The binder covered a largely nonpolar surface of the Bro-N domain-containing protein from Flavonifractor plautii, made up of a helix rich in small side chains and the structure flanking it.

Target sequence: MNELMVFNNPEFGTIRTIEESGKVLFCGNDAAKALGYKRPKDAVSAHCKGAVKRRTLTKGGEQEMLFIPEGDIYRLAAKSELPGAERFESWIFDEVLPSIRRAGSYSFPVVPPIVEQRCLTTDDYLKAAAIVAGCRNERMPYVLGFLRQAGFSVPEVQDRRRELGGELMQVLNEATNVHGFSTRQLGALTGIDFGTISAYRRGRHRPNETRAEYIIQVVRRAMEDRVNERP

Starting binder: SKKELLATFEEAQNEANEENVNPVAYLLGIAVYPLAKEVGASQKTIDRIMELRRMAADPNKTYGAYMDIIREFYPLLLELLRLMN

Predicted starting complex, target first:
């Protein structure tokens, strides 16, 4: 007989789990519900490949529940219309599974929802929001990382802007180091202050997507023109 | 206290910028939900909060869209604070 471990998340609700032969199984209805499926049982039937029935000990005695393996979490998330499905996956794999694994190979008894241990209050989250809002932009990844370590559920920062910031650094460094453009020349080409260009090149500041795309496009064209140009 | 909760929300709202608005809107949405449950807010209010949280969880919105979400959370927070003892 498998004993339940219960995990609570303010965004996704409750996920019941069991451990079997070193593998973690998730309550299929709980996972589908967390992923926004209106008919959880139908969603599990339609999308999951490894669903199994297991008898578990609950507060009301033994109950038979449908459990799914890790692979079916991905299958449900892939078909989910919930915009935050990736954050649900992150919660399962970054918090739930490691918590179960830190408890070792023992089956744990069913416990009530761990509200005091994992339930952060309104005040806690308001303070976290103010900390993120007030931090310097370059420190935000570290602040978000610290909040995650403290048990807060935080979203991923917009990846597109971060990707463009890295590409921008690469383009500006290529322009200066390979093609001989000065920071002032790059400023003149783009219409942007040369000090700001220098900050972008060094990664001290990151422009928005539109500005990053504009700078990349203009500078790449200038480098191509210089390569093809007869001096 | 109610005053401190409101002041903290306002601080986050006022300092939100293009770089941090997504995580700020998300964290504010997470904050509002437990209070709504605690004060016994109507199902309509709870459903609205959950809808706004879902919208804030999307990492691909514009700055203006996230700010609109925050601006919608603010009157909801005021309503909830009035329901507190």
């Amino acid at each position: 007989m498998n004993e339940l471990m219960v995990f609570n998340n303010p965004e996704f609700g409750t996920i019941r789990t069991i451990e079997e032969s070193g593998k973690v199984l998730f309550c299929g209805n709980d996972a589908a519900k967390a992923l926004g499926y209106k008919r959880p049982k139908d969603a599990v039937s339609a999308h999951c490949k490894g669903a199994v029935k297991r008898r578990t000990l609950t507060k009301g005695g033994e109950q038979e529940m449908l459990f799914i393996p890790e692979g079916d979490i991905y299958r449900l998330a892939a078909k989910s219309e919930l915009p935050g499905a990736e954050r649900f996956e992150s919660w399962i794999f970054d918090e739930v599974l490691p918590s179960i694994r830190r408890a070792g190979s023992y089956s744990f008894p069913v416990v009530p929802p761990i509200v005091e241990q994992r339930c952060l209050t309104t005040d806690d989250y308001l303070k976290a929001a103010a900390i993120v809002a007030g931090c310097r932009n370059e420190r935000m990844p570290y602040v978000l990382g610290f909040l995650r370590q403290a048990g807060f559920s935080v979203p991923e920062v917009q990846d597109r802007r971060r990707e463009l910031g890295g590409e921008l650094m690469q383009v500006l460094n290529e322009a200066t180091n390979v093609h001989g453009f000065s920071t002032r020349q790059l400023g003149a080409l783009t219409g942007i202050d040369f000090g700001t260009i220098s900050a972008y090149r060094r990664g001290r500041h990151r422009p928005n997507e539109t500005r990053a795309e504009y700078i990349i496009q203009v500078v790449r064209r200038a480098m191509e023109d210089r390569v093809n140009e007869r001096p | 206290s109610k005053k401190e909760l409101l002041a903290t929300f306002e601080e986050a709202q006022n300092e939100a910028n293009e770089e941090n608005v997504n995580p700020v809107a998300y964290l504010l949405g997470i904050a509002v939900y437990p209070l709504a449950k605690e004060v016994g807010a109507s199902q309509k209010t709870i459903d609205r909060i959950m809808e706004l949280r879902r919208m804030a969880a999307d990492p691909n919105k514009t700055y203006g869209a996230y700010m609109d979400i925050i601006r919608e959370f603010y009157p909801l927070l005021l309503e909830l604070l009035r329901l507190m003892n």

The 85-residue binder laid its first two helices against the target's T122 to A133, and also reached N137 and the loop around P155. Below, residues numbered above 100 are the target's, and the rest are the binder's. All structures and outcomes here were computed, and none was measured in a lab. Each step made one or more swaps in the template, the best design so far, and was compared with it.

## Step 1: L27F

L27, in helix 2, packed against Y125, A128, A129 and V132. The L27F variant was predicted to lose much of its affinity. It had no reliable pose, perhaps because a rigid ring was too bulky for the space leucine filled. The starting design remained the template.

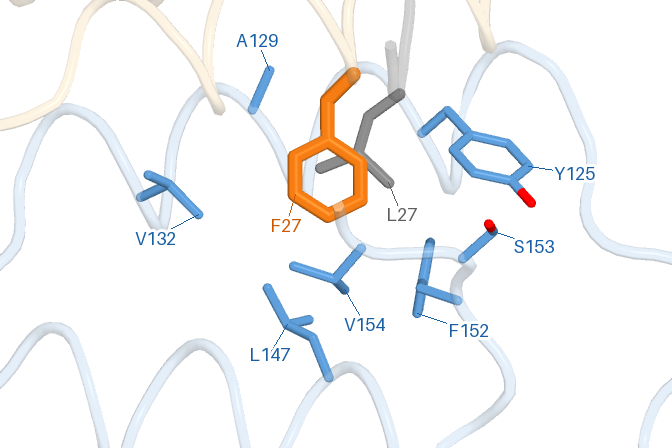
L27F near Y125, A129 and V132, with the old side chain gray, the new one orange and target residues blue. Here and below, any dashes link polar atoms that lie close in one sampled model; some don't hold up in repeat predictions, and the text doesn't count them.

## Step 2: L5K+M50E+P75E

L5, in helix 1, touched D123 and L126, while M50 in helix 3 and P75 in helix 4 had no steady target contact. The modelled interaction suffered badly, and the swaps were dropped. No dependable pose emerged, and this step could not separate their effects.

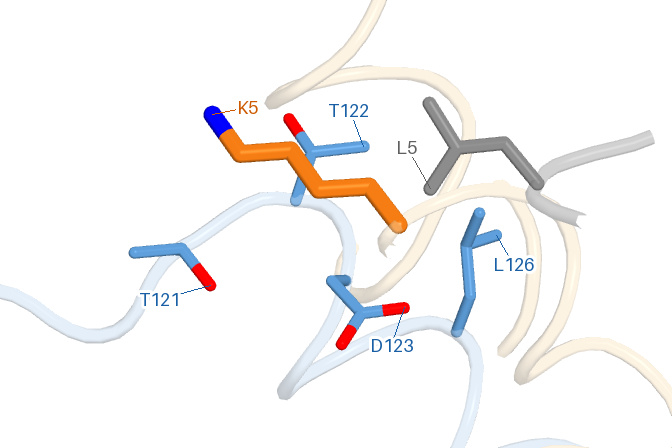
L5K, overlaid on the earlier pose, near D123 and L126.

## Step 3: A12M+Y26Q+K61S

A12, in helix 1, sat against A129 and A130. Y26, in helix 2, hydrogen-bonded to S153 and packed on V154 and P155, while loop residue K61 made no lasting contact. With these swaps, the binder was predicted to grip worse, so the template stood. Its placement was uncertain; crowding at position 12 and loss of the ring at 26 were both plausible causes.

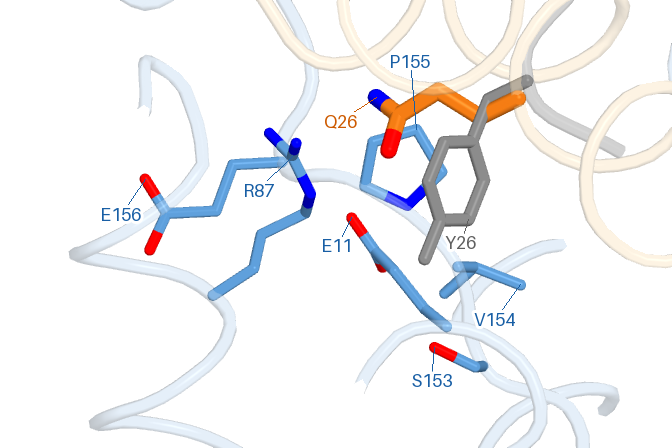
Y26Q, overlaid on the earlier pose, near S153, V154 and P155.

## Step 4: L5K

Here L5, beside D123 and L126, was changed alone. On computed evidence, L5K seemed to help binding, and it entered the template. K5 packed on T122 and L126 and formed a salt bridge with D123, although T8's contact with K127 and N17's hydrogen bond to N137 disappeared. Lysine probably suited this spot because its stem could pack while its charged tip met the acid. This suggested that the loss in step 2 involved M50E, P75E or both.

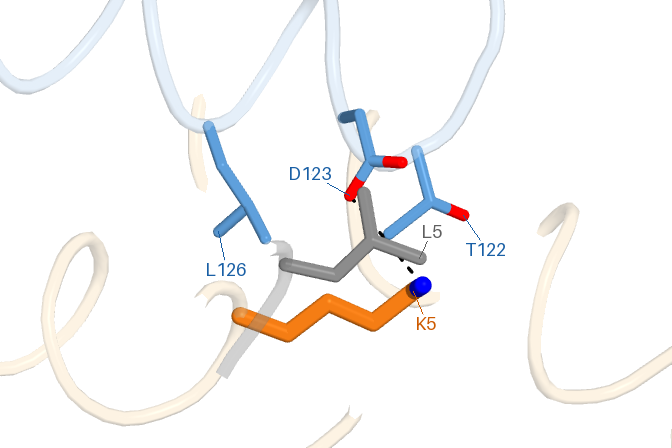
L5K near T122, D123 and L126.

## Step 5: Y26H+L27I+R54K

Y26 held the S153 to P155 loop, L27 lay between Y125 and V132, and R54 in helix 3 had no regular partner on the target. What these swaps did, in the prediction, was sharply reduce binding, and none was kept. No clear pose was found. Two neighboring interface side chains had changed shape at once, so neither could be singled out.

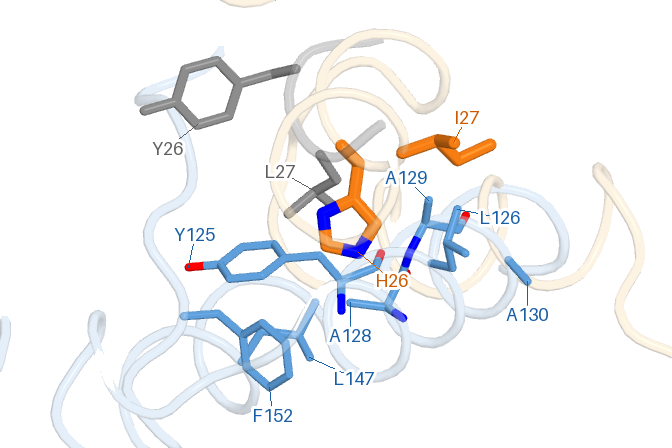
L27I and Y26H, overlaid on the earlier pose, near Y125, A128 and A129.

## Step 6: P23I+I30Y+P59Y

In helix 2, P23 touched V132, and I30 touched Y125 and S153. Loop residue P59 only grazed E156 and Q158. The variant's predicted affinity fell steeply, leaving the template unchanged. The complex could not be modelled with confidence. Every swap added bulk and two removed prolines, so crowding or altered backbone shape may have contributed.

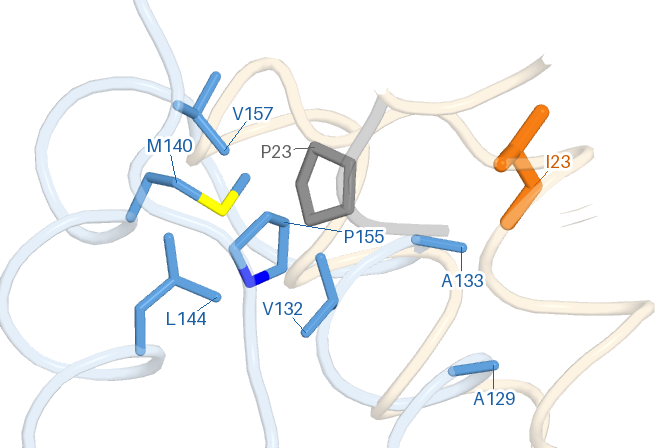
P23I, overlaid on the earlier pose, near V132, M140 and L144.

## Step 7: P34I

P34, in helix 2, just brushed T122. The modelled interaction benefited greatly from P34I, which joined K5 in the template. I34 packed on T121 and Y125, extending the nonpolar contact. Isoleucine also supplied the backbone NH that proline lacks, which may have steadied the helix.

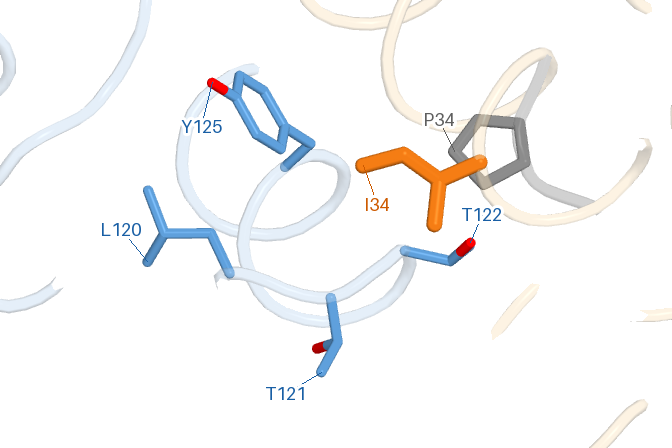
P34I near T121, T122 and Y125.

## Step 8: N20L

N20, at the start of helix 2, hydrogen-bonded to the backbone of V132 and A133. With N20L, the binder was expected to grip far worse, and the swap was set aside. There was no trustworthy pose. Leucine's side chain cannot make those bonds, and in this template apparently nothing compensated.

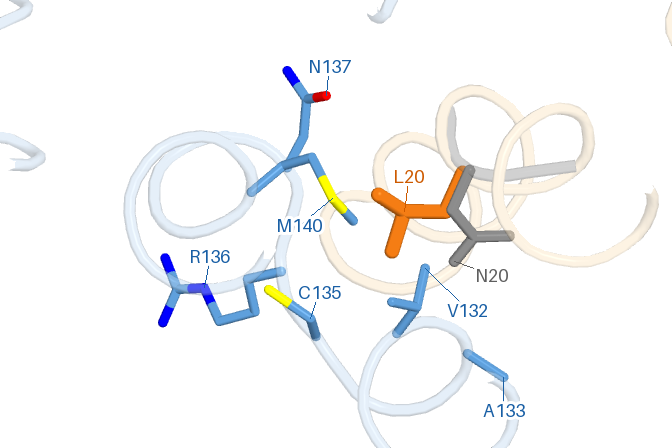
N20L near V132, A133 and M140.

## Step 9: E18R+N20G+P59R

N20 bonded to the target's backbone, while in the binder's loops E18 had no steady contact and P59 skimmed E156 and Q158. The combination seemed to hurt predicted binding severely and was not carried forward. The binding arrangement was unresolved. Glycine removed the bonding side chain, but the arginines could also have mattered.

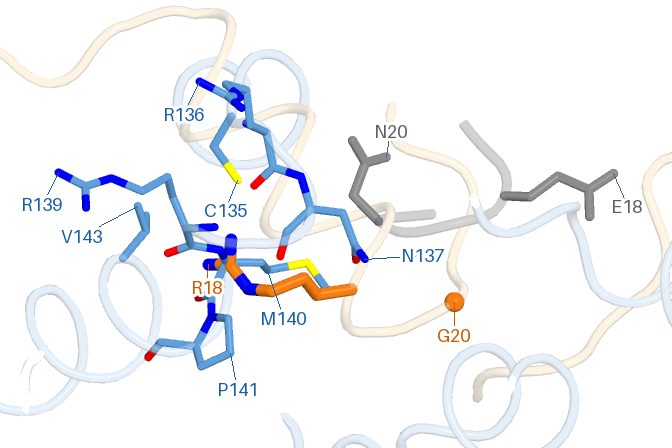
N20G and E18R, overlaid on the earlier pose, near C135, N137 and M140.

## Step 10: A12M+I34V+N60Q

A12 faced A129 and A130, I34 packed on T121 and Y125, and loop residue N60 lightly touched Q158. Together the swaps greatly reduced computed binding, so the template stayed. No convincing pose formed. A12M had now appeared in two losing sets, hinting at limited room opposite the alanines, but it was never tested alone.

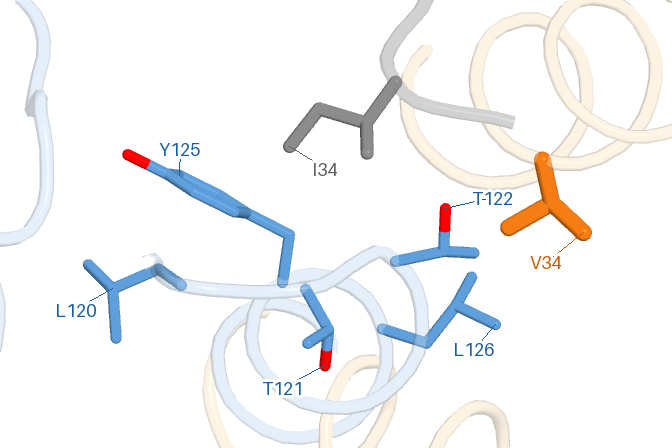
I34V, overlaid on the earlier pose, near T121 and Y125.

## Step 11: E11V+P23H+V24N

E11, in helix 1, touched A130. In helix 2, P23 packed on V132, L144 and P155, and V24 on V132 and A133. This variant lost a great deal of predicted affinity and was discarded. Its pose was unreliable. Putting polar groups against the nonpolar patch around V132 was a plausible, unproven cause.

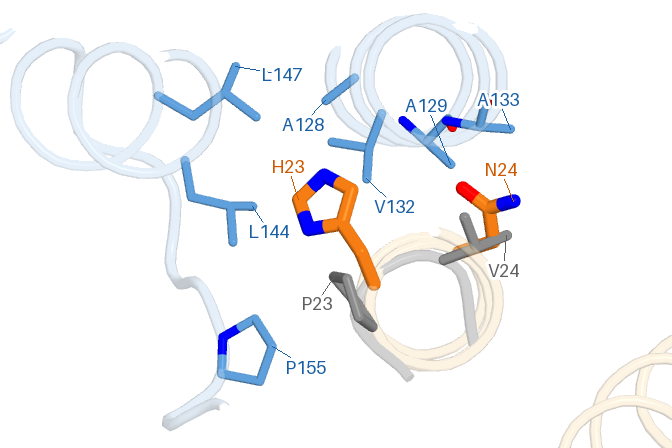
P23H and V24N, overlaid on the earlier pose, near V132, A133 and L144.

## Step 12: Y26V

Y26 hydrogen-bonded to S153 and packed along S153, V154 and P155. The predicted interaction suffered heavily with Y26V, and tyrosine stayed. V26 reached only P155, although L27 picked up V154. Valine was probably too short to cover the loop, and it could not supply the hydrogen bond.

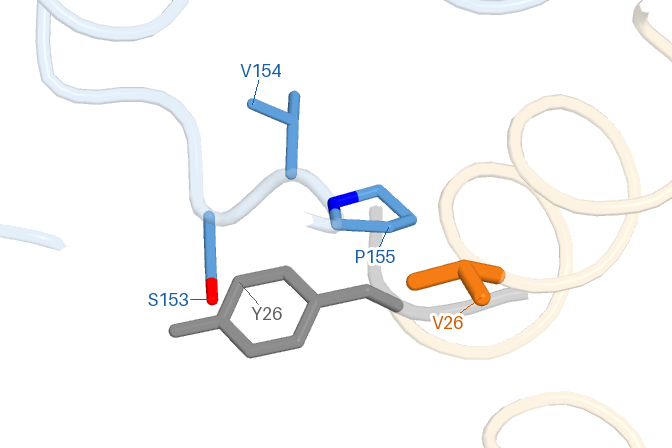
Y26V near S153, V154 and P155.

## Step 13: Q13M+N20L+N22Q

Q13, in helix 1, had no stable target contact. In helix 2, N20 bonded to the backbone of V132 and A133, and N22 grazed V157. With these swaps, the binder was predicted to grip better, and all three entered the template.

L20 packed on A133, C135 and M140, while Q22 packed on P155 and hydrogen-bonded to the backbone of E156. M13 still had no steady contact. Elsewhere, N17 and E19 gained hydrogen bonds to N137, and P59 packed on V157. Since N20L alone had lost heavily, its effect evidently depended on its companions. The longer Q22 may have secured a pose in which leucine could pack, but no swap could be credited individually.

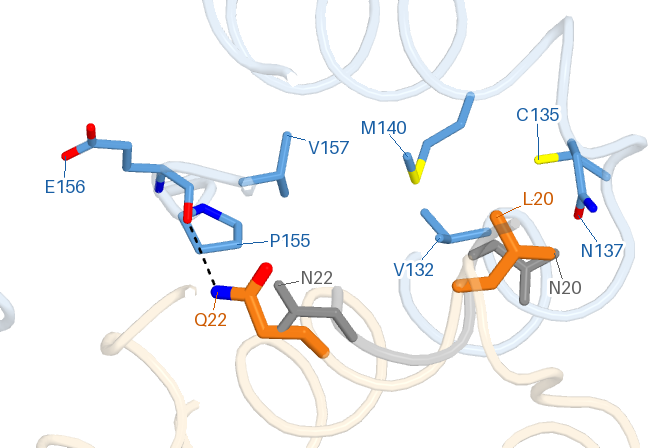
N20L and N22Q near C135, M140, P155 and E156.

## Step 14: Y26P

Y26 still lay along S153 to P155, bonded to S153. In the model, Y26P seemed very harmful to binding, and it was rejected. No firm pose was obtained. Proline removed both the aromatic ring and the hydroxyl, and may also have distorted helix 2.

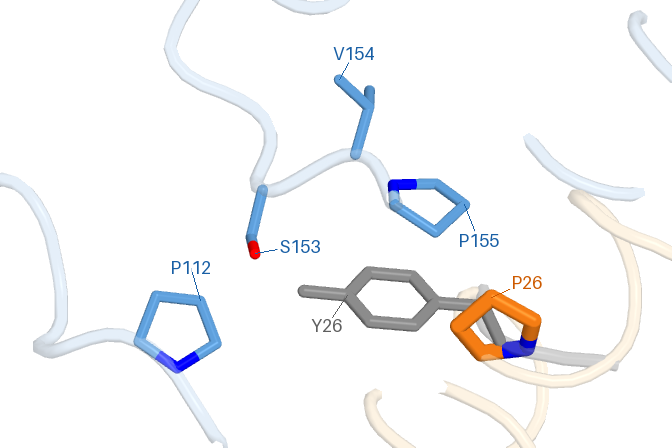
Y26P, overlaid on the earlier pose, near S153, V154 and P155.

## Step 15: R53A

R53, in helix 3, made no consistent target contact. What R53A did was cut predicted binding sharply, so arginine was retained. A53 had no steady contact either, yet the pose shifted and K5 lost T122, L126 and its salt bridge with D123. The contacts did not explain why a swap here moved the binder.

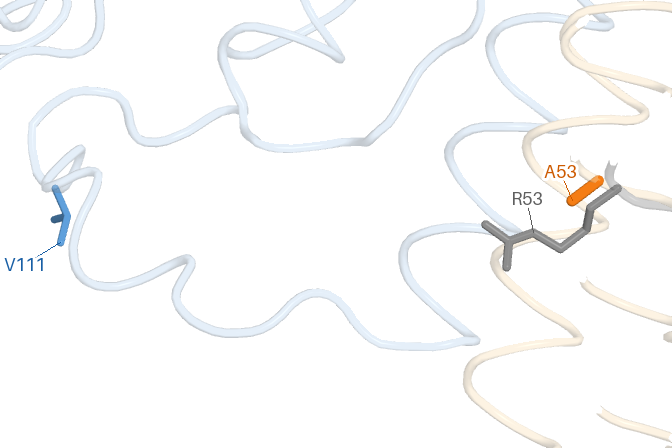
R53A with the target's V111.

## Step 16: A16R

A16, in the loop after helix 1, barely reached A133. The A16R variant was predicted to lose affinity by a wide margin and was not kept. R16 found no steady partner and the pose moved, separating K5 from T122 and D123, and T8 from L126. A long, charged side chain may have been hard to fit in the original arrangement.

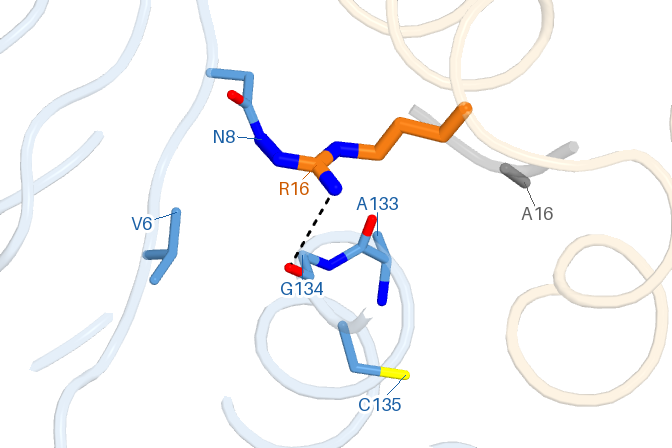
A16R near A133 and G134, with the old binder overlaid on the new pose.

## Step 17: Y26H

Y26 packed on S153, V154 and P155 and hydrogen-bonded to S153. The computed interaction suffered with Y26H, and the template was unchanged. H26 kept those contacts and added a bond to the S153 backbone. Elsewhere, E19 gained a salt bridge with R206, but Q22 lost its bond to E156. The smaller, more polar ring may have covered the loop less well, though it fared better than valine or proline had.

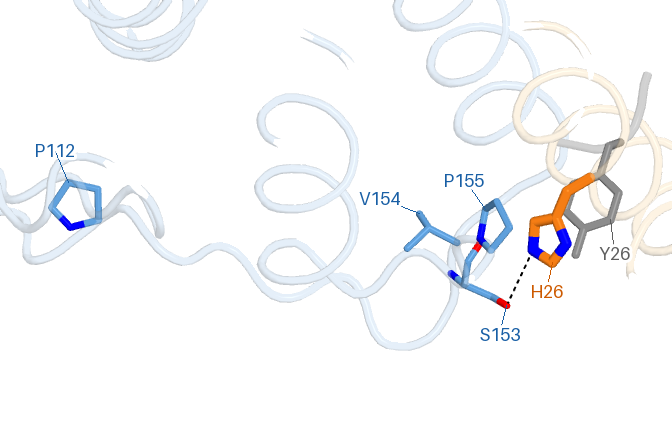
Y26H near S153, V154 and P155.

## The resulting binder

The best design came from step 13 and carried L5K+Q13M+N20L+N22Q+P34I. It had a confidently modelled interface and was predicted to bind far better than the start.

Final binder: SKKEKLATFEEAMNEANEELVQPVAYLLGIAVYILAKEVGASQKTIDRIMELRRMAADPNKTYGAYMDIIREFYPLLLELLRLMN

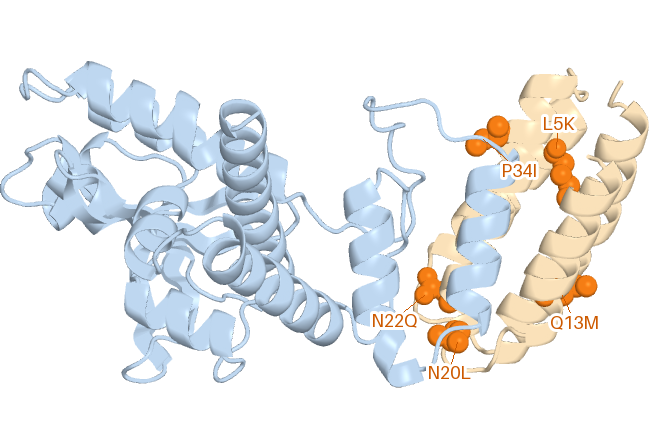
The whole final complex, with the target pale blue, the binder pale orange and side chains that differ from the start as orange spheres.

## What this target wants

The predictions favored a nonpolar face on helix 2, with P23, V24, L27, L28, I30, A31 and I34 covering the target from T121 to A133, and the backbone at A31 and L35 bonding to T122. Leucine was preferred to phenylalanine at 27, and isoleucine to proline at 34. Helix 1 added T8 and F9 against L126, and a small A12 against the alanines.

Around that core, they favored lysine at 5 to pair with D123, tyrosine at 26 along the S153 to P155 loop, and polar N17 and E19 beside N137. Leucine at 20 was favored only in company with M13 and Q22.

They argued against smaller side chains at 26, arginine at 16 and, less certainly, extra bulk at 12 or polar groups at 23 and 24. They also favored keeping R53, so a residue with no steady target contact should not be assumed free to change.